User: The target is bacterial cold shock protein CspC.

Target sequence: MSQGTIKKLTEKGFGFIEGERGDIFFHSSAVEGEGYESLREGQKVEYTEGQGPKGARAENVKVLA

Starting nanobody: QVQLVESGGGLVQAGGSLRLSCAASGFTDDPELMGWYRQAPGKQRELVAAIFRDGGAIYADFVEGRFTISRGNAKNTVYLQMNSLSVEDTAVYYCATVLEDPGSTATLYWGQGTQVTVSS

Predicted structure:
């Protein structure tokens, strides 16, 4: 599991997390819990670095308690 | 059917500048994001800069104000102006975009890349 900070959220359901190894893309479908619409820029999150068929992205995105 | 073609790479001395261009085609609508990633040998591909449809841009911390991303109007073209280059900027630079797939997911796509080599 990696940790990062929500850097950018778009109205199209994707964004970027500022992680320890740079910024990583994520799609709203990767967000667990209350979902993408509940996220705010600057929130701390944990995630896994995935290698989907369409390239690297964050998966299992969770807001840290 | 989406195609991303990068150009403008090359060999440049440290302290110099390069301007990368990306031409994108195969879209039905304007993309929400266009951007640049880079990958140096033995390292993972990392975001350099991205520009969004709303005109906002994000930059990786290592850019430190040296690069500027811009979008060409109507031509689905994005540029990366790179100034004050150092050896650490040596990498293959990839143009990227986000497309909505039929399954209601957004997918990040990449071009073939253009080599940037900074000599000391």
């Amino acid at each position: 599991m990696s940790q990062g900070t929500i850097k950018k959220l778009t109205e199209k359901g994707f964004g970027f997390i500022e992680g320890e190894r740079g910024d990583i893309f994520f799609h709203s479908s990767a967000v667990e819990g209350e979902g993408y619409e509940s996220l705010r820029e600057g929130q701390k999150v944990e995630y896994t670095e995935g290698q989907g068929p369409k390239g690297a992205r964050a998966e299992n995105v969770k807001v840290l308690a | 059917q989406v195609q991303l073609v990068e150009s403008g790479g090359g060999l440049v001395q440290a302290g110099g500048s390069l301007r990368l261009s990306c031409a994108a085609s195969g879209f039905t609508d304007d993309p929400e994001l266009m951007g640049w990633y880079r990958q140096a040998p033995g390292k993972q591909r990392e975001l350099v800069a991205a520009i969004f449809r709303d005109g906002g841009a994000i930059y990786a911390d290592f850019v430190e104000g040296r690069f500027t991303i811009s979008r060409g109007n109507a031509k689905n073209t994005v540029y990366l102006q790179m100034n004050s280059l150092s050896v650490e900027d040596t990498a293959v630079y990839y143009c990227a975009t986000v497309l909505e797939d039929p399954g209601s997911t957004a997918t990040l796509y990449w071009g073939q890349g253009t080599q940037v080599t900074v000599s000391s």

Every structure and outcome discussed here is computed, not measured.

The first round is A106L, numbering each chain sequentially. What happens?

Advisor: A106 in CDR3 rests against target H27 and makes backbone hydrogen bonds to H27 and R57. The mutant scores level with the parent sequence, the best design so far, and is not kept. Leucine touches target F14 and H27 but loses both bonds, perhaps an even trade.

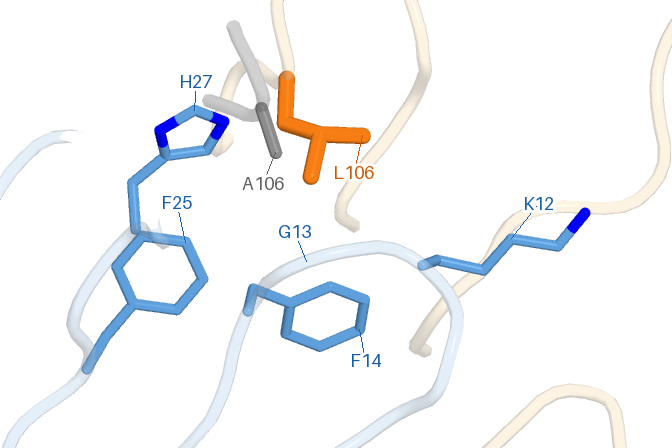
A106L with target K12, G13, F14, F25 and H27; the old side chain is gray, the new orange and the target blue. These views use one predicted model apiece and draw its polar contacts as dashes; the discussion ignores those that don't recur across predictions.

User: What about F52Y/Y109L?

Advisor: F52 in CDR2 lies against target K8, T10 and F16, while Y109 in CDR3 grazes target K54. Computed binding goes down, so both mutations are dropped. No reliable pose emerges, and neither can be singled out.

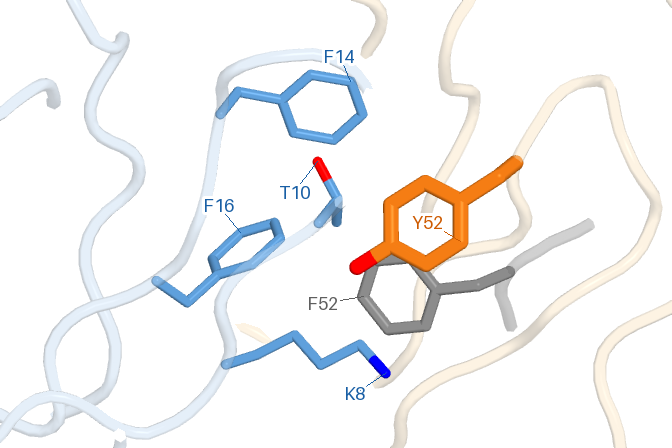
F52Y with target K8, T10, F14 and F16.

User: And I58L/G103R/T105I/A106L?

Advisor: Besides A106, this replaces CDR2's I58, touching target K8 and F16, and CDR3's G103, without steady contact, and T105, brushing target H27. Predicted binding is essentially unchanged, and the parent sequence stays. L58 loses target K8, R103 and I105 hold nothing steadily, and L106 adds target F14 but loses the H27 bond. Binder D61 pairs with target K7. Gains and losses may cancel.

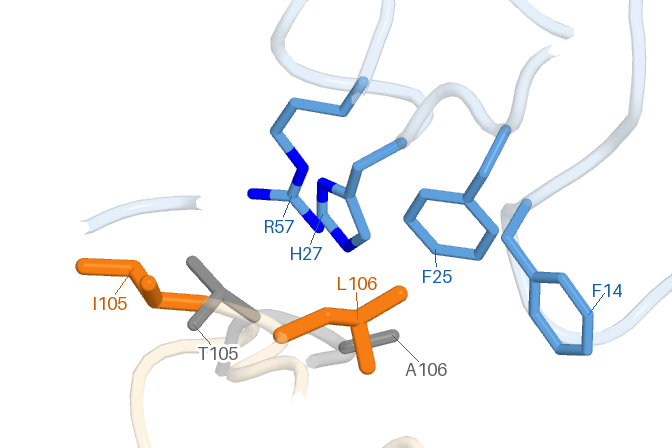
A106L and T105I with target F14, F25, H27 and R57.

User: What does F52W do?

Advisor: It enlarges the ring facing target K8, T10 and F16. This is expected to hurt and is discarded. The binder cannot be placed confidently, possibly because tryptophan is too bulky here.

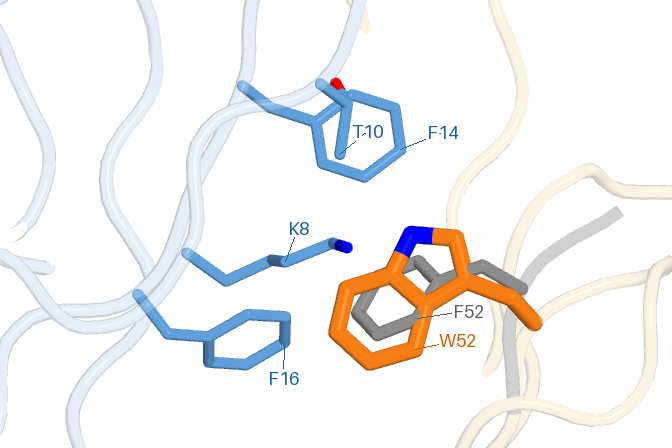
F52W with target K8, T10, F14 and F16.

User: How does G56D/G103R/A106L/L108M fare?

Advisor: Neither glycine has a steady partner, A106 bonds to target H27 and R57, and L108 in CDR3 skims target K54 and R57. The combination scores above the parent sequence and replaces it. D56 in CDR2 forms a salt bridge with target K8, L106 meets target F14, and M108 meets target F25, which binder V98 loses. R103 stays free, while binder E100 pairs with target K12. G103R and A106L appeared earlier without benefit, so the new acid and the flexible methionine are the likelier contributors.

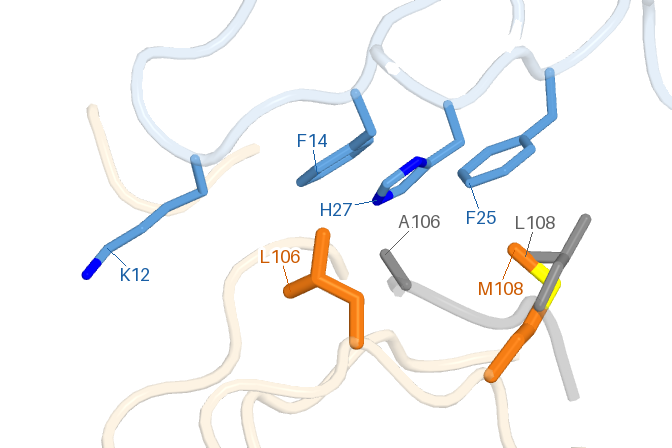
A106L and L108M with target K12, F14, F25 and H27.

User: What about L33I?

Advisor: L33 in CDR1 sits against target F14 and F16. Computed binding falls sharply, so leucine stays. There is no dependable pose, but branching closer to the backbone may spoil the fit against these rings.

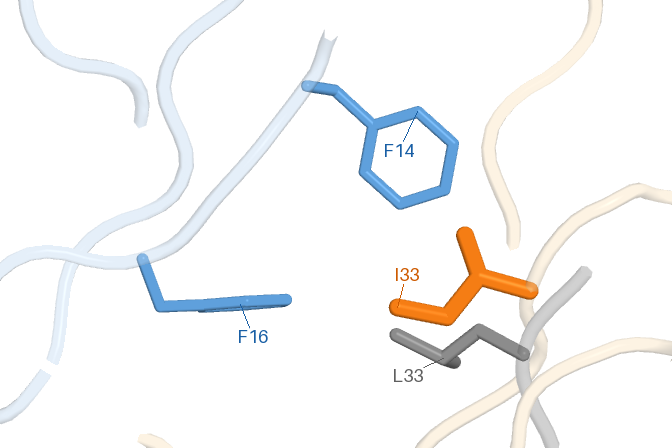
L33I with target F14 and F16.

User: And L33F/F52Y/Y59P/M108Y?

Advisor: L33 and F52 share target F14 and F16, Y59 in CDR2 makes a backbone hydrogen bond to target K7, and M108 touches target F25. The set is computed to be strongly unfavorable and is rejected. Without a trustworthy pose the cause is uncertain, though larger rings could crowd the interface and proline could distort the backbone.

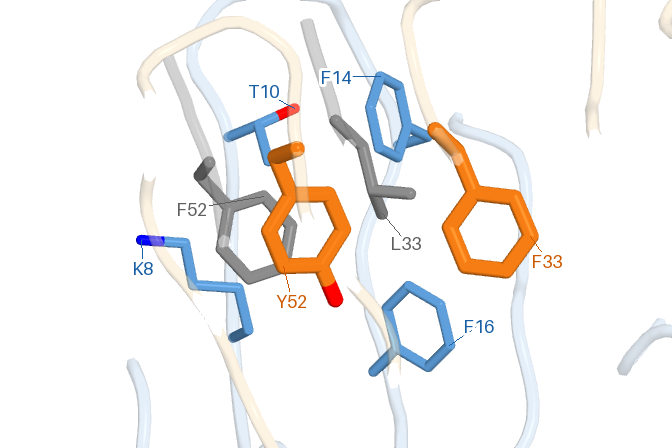
F52Y and L33F with target K8, T10, F14 and F16.

User: What happens with F52Y/L106I?

Advisor: F52 contacts target K8, T10, F14 and F16, and L106 shares F14. The pair scores below the parent sequence and is dropped. Y52 keeps those partners and I106 reaches target K12, F14 and H27, so the contacts do not explain the decline.

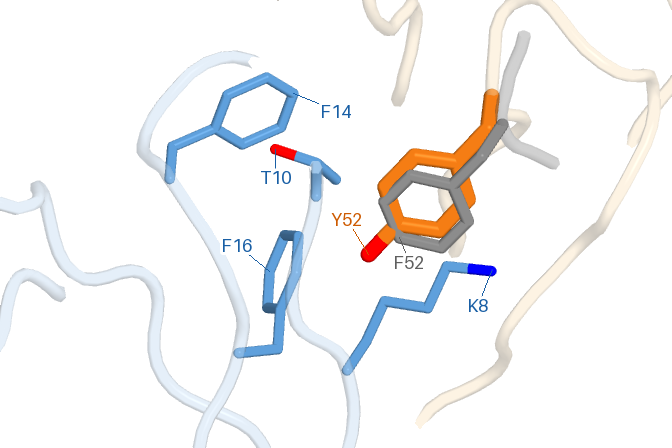
F52Y with target K8, T10, F14 and F16.

User: How about V98I?

Advisor: V98 in CDR3 only just reaches target F14. Computed binding goes up, and the mutation joins the parent sequence. I98 presses against target F14 and F25, its extra carbon probably filling a hydrophobic gap.

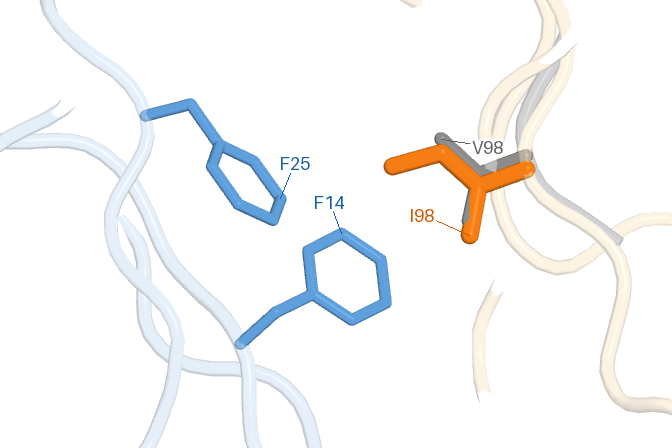
V98I with target F14 and F25.

User: And T107G?

Advisor: T107 in CDR3 has no lasting target contact in the parent sequence. The mutant is much less likely to bind, by the model, and is set aside. G107 brushes target K54 and the binder shifts, separating F52 from target F16 and breaking D54's salt bridge to target K8. Glycine may loosen a loop that positions the binder.

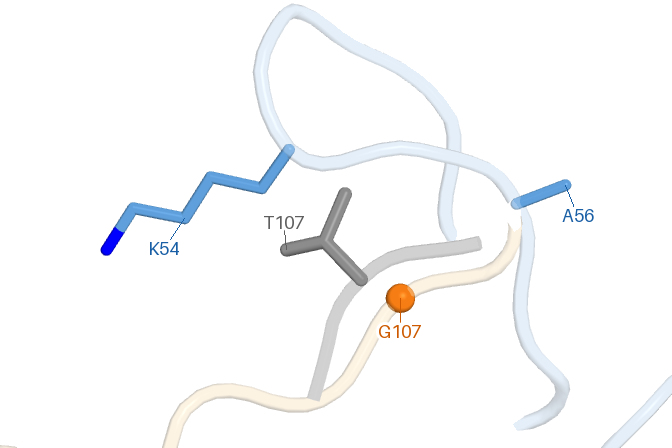
T107G with target K54 and A56, the old binder laid onto the new pose.

User: What does D29S/S104G do?

Advisor: Neither D29 in CDR1 nor S104 in CDR3 touches the target steadily. The pair is computed to be favorable and is carried forward. The new residues also lack partners, but framework W110 gains a hydrogen bond to the backbone of target K54. The benefit may be indirect, and cannot be assigned to either mutation.

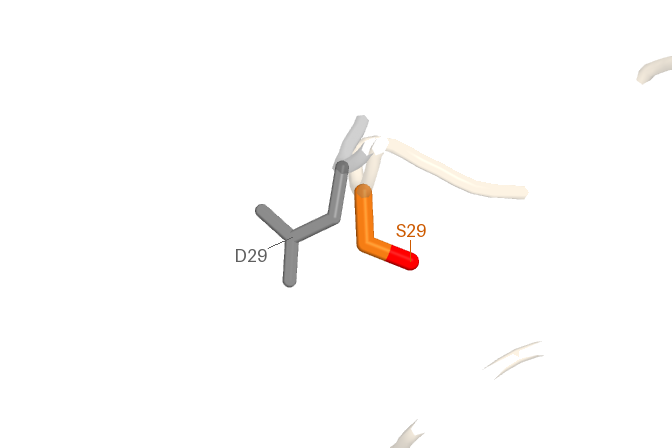
D29S, with no target residue near enough to draw.

User: What about L33W/D54R/I58M/Y59F?

Advisor: L33 touches target F14 and F16, D54 pairs with target K8, I58 meets target K7 and F16, and Y59 bonds to K7. This scores far below the parent sequence, which stands. W33 and F59 keep their contacts, M58 adds target D23, and R54 switches to target E11. Binder E100 loses target K12. Giving up the lysine salt bridges may matter, as may tryptophan's bulk.

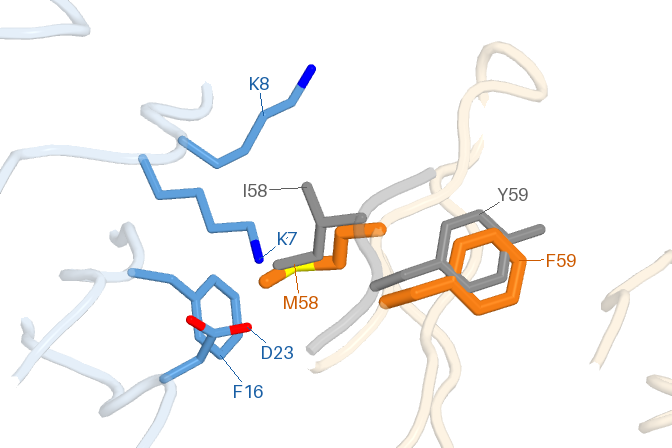
I58M and Y59F with target K7, K8, F16 and D23.

User: And F52T/I98W?

Advisor: F52 spans target K8, T10, F14 and F16, and I98 touches target F14 and F25. Computed binding drops steeply, so neither mutation is kept. In a shifted pose, T52 has no steady contact, W98 retains only F25, and binder D54 loses its K8 salt bridge. Threonine may be too small, tryptophan too large, or both.

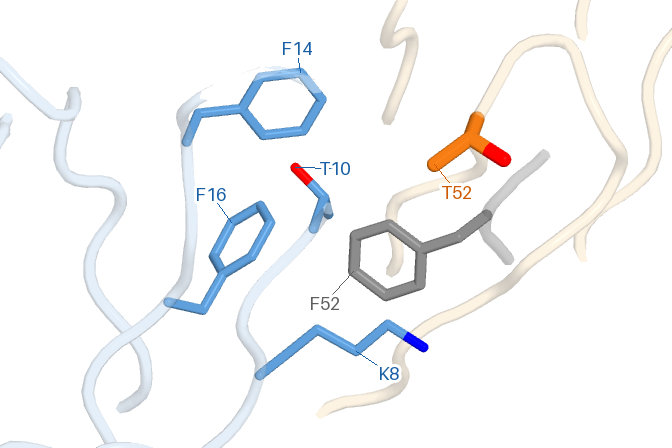
F52T with target K8, T10, F14 and F16.

User: How does D56I fare?

Advisor: D56 lies against target K8 in a salt bridge. The mutation is expected to hurt badly and is rejected. Uncharged isoleucine hardly reaches the lysine, suggesting that the charge pair is important.

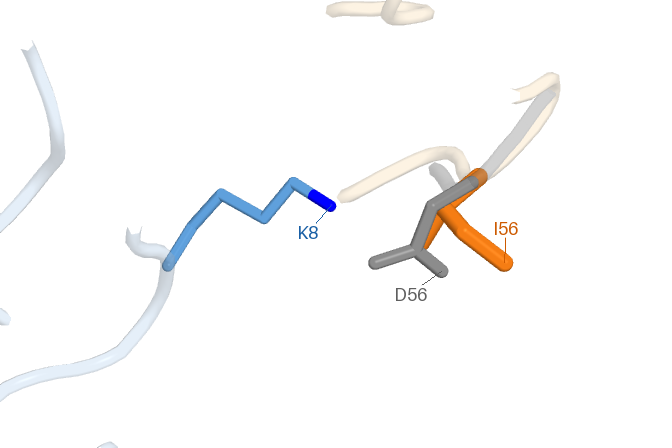
D56I with target K8.

User: What about R53E?

Advisor: R53 in CDR2 sits near target K12, another positive charge. The reversal is computed to be unfavorable, so arginine stays. E53 finds no steady partner, although binder E32 gains a salt bridge with K12. These contacts leave the loss unexplained.

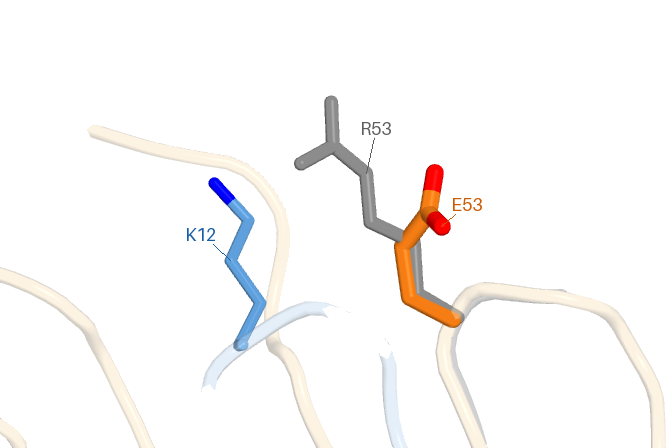
R53E with target K12.

User: And M108L?

Advisor: M108 leans on target F25. Restoring leucine lowers computed binding, and methionine is retained. L108 makes no stable contact, so methionine's longer reach probably contributed to the earlier gain.

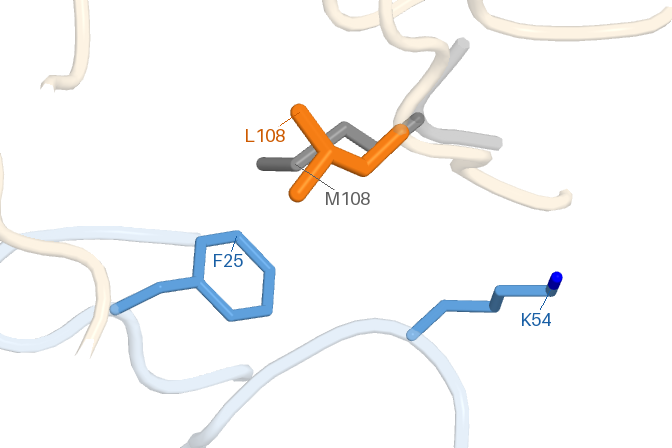
M108L with target F25 and K54.

User: What does E100R do?

Advisor: E100 in CDR3 lies against target K12 and pairs with its charge. By the model, the mutant is far less likely to bind, and it is discarded. R100 merely grazes target H27, and the binder moves, pulling L33 off target F14 and F16. Turning attraction to K12 into repulsion plausibly causes the shift.

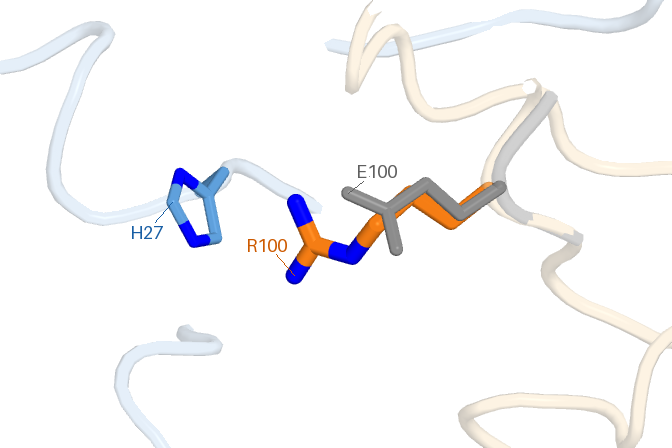
E100R with target H27, the old binder laid onto the new pose.

User: Which design is best overall, and what does this target want?

Advisor: The best carries D29S/G56D/V98I/G103R/S104G/A106L/L108M. It scores far above the start, with a moderately confident predicted interface.

Final sequence: QVQLVESGGGLVQAGGSLRLSCAASGFTSDPELMGWYRQAPGKQRELVAAIFRDGDAIYADFVEGRFTISRGNAKNTVYLQMNSLSVEDTAVYYCATILEDPRGTLTMYWGQGTQVTVSS

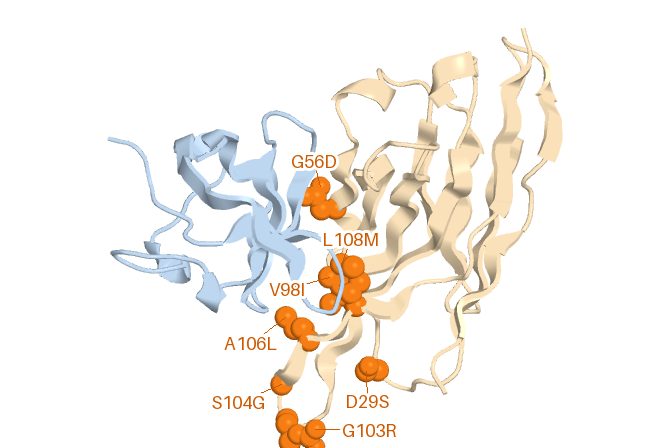
The final complex, with the target pale blue, the binder pale orange and side chains that differ from the start as orange spheres.

The predictions favor closely fitted hydrophobic side chains over target F14, F16 and F25: leucine at binder position 33, phenylalanine at 52, isoleucine at 98 and methionine at 108. Around that patch they favor acids facing lysines, with D54 and D56 at target K8 and E100 at target K12. Binder Y59 and W110 add hydrogen bonds to target K7 and K54.

They argue against removing those acids, reshaping L33 or F52, and putting glycine at 107. They also favor keeping binder R53 despite its like-charged neighbor, so an apparent repulsion is not always worth removing.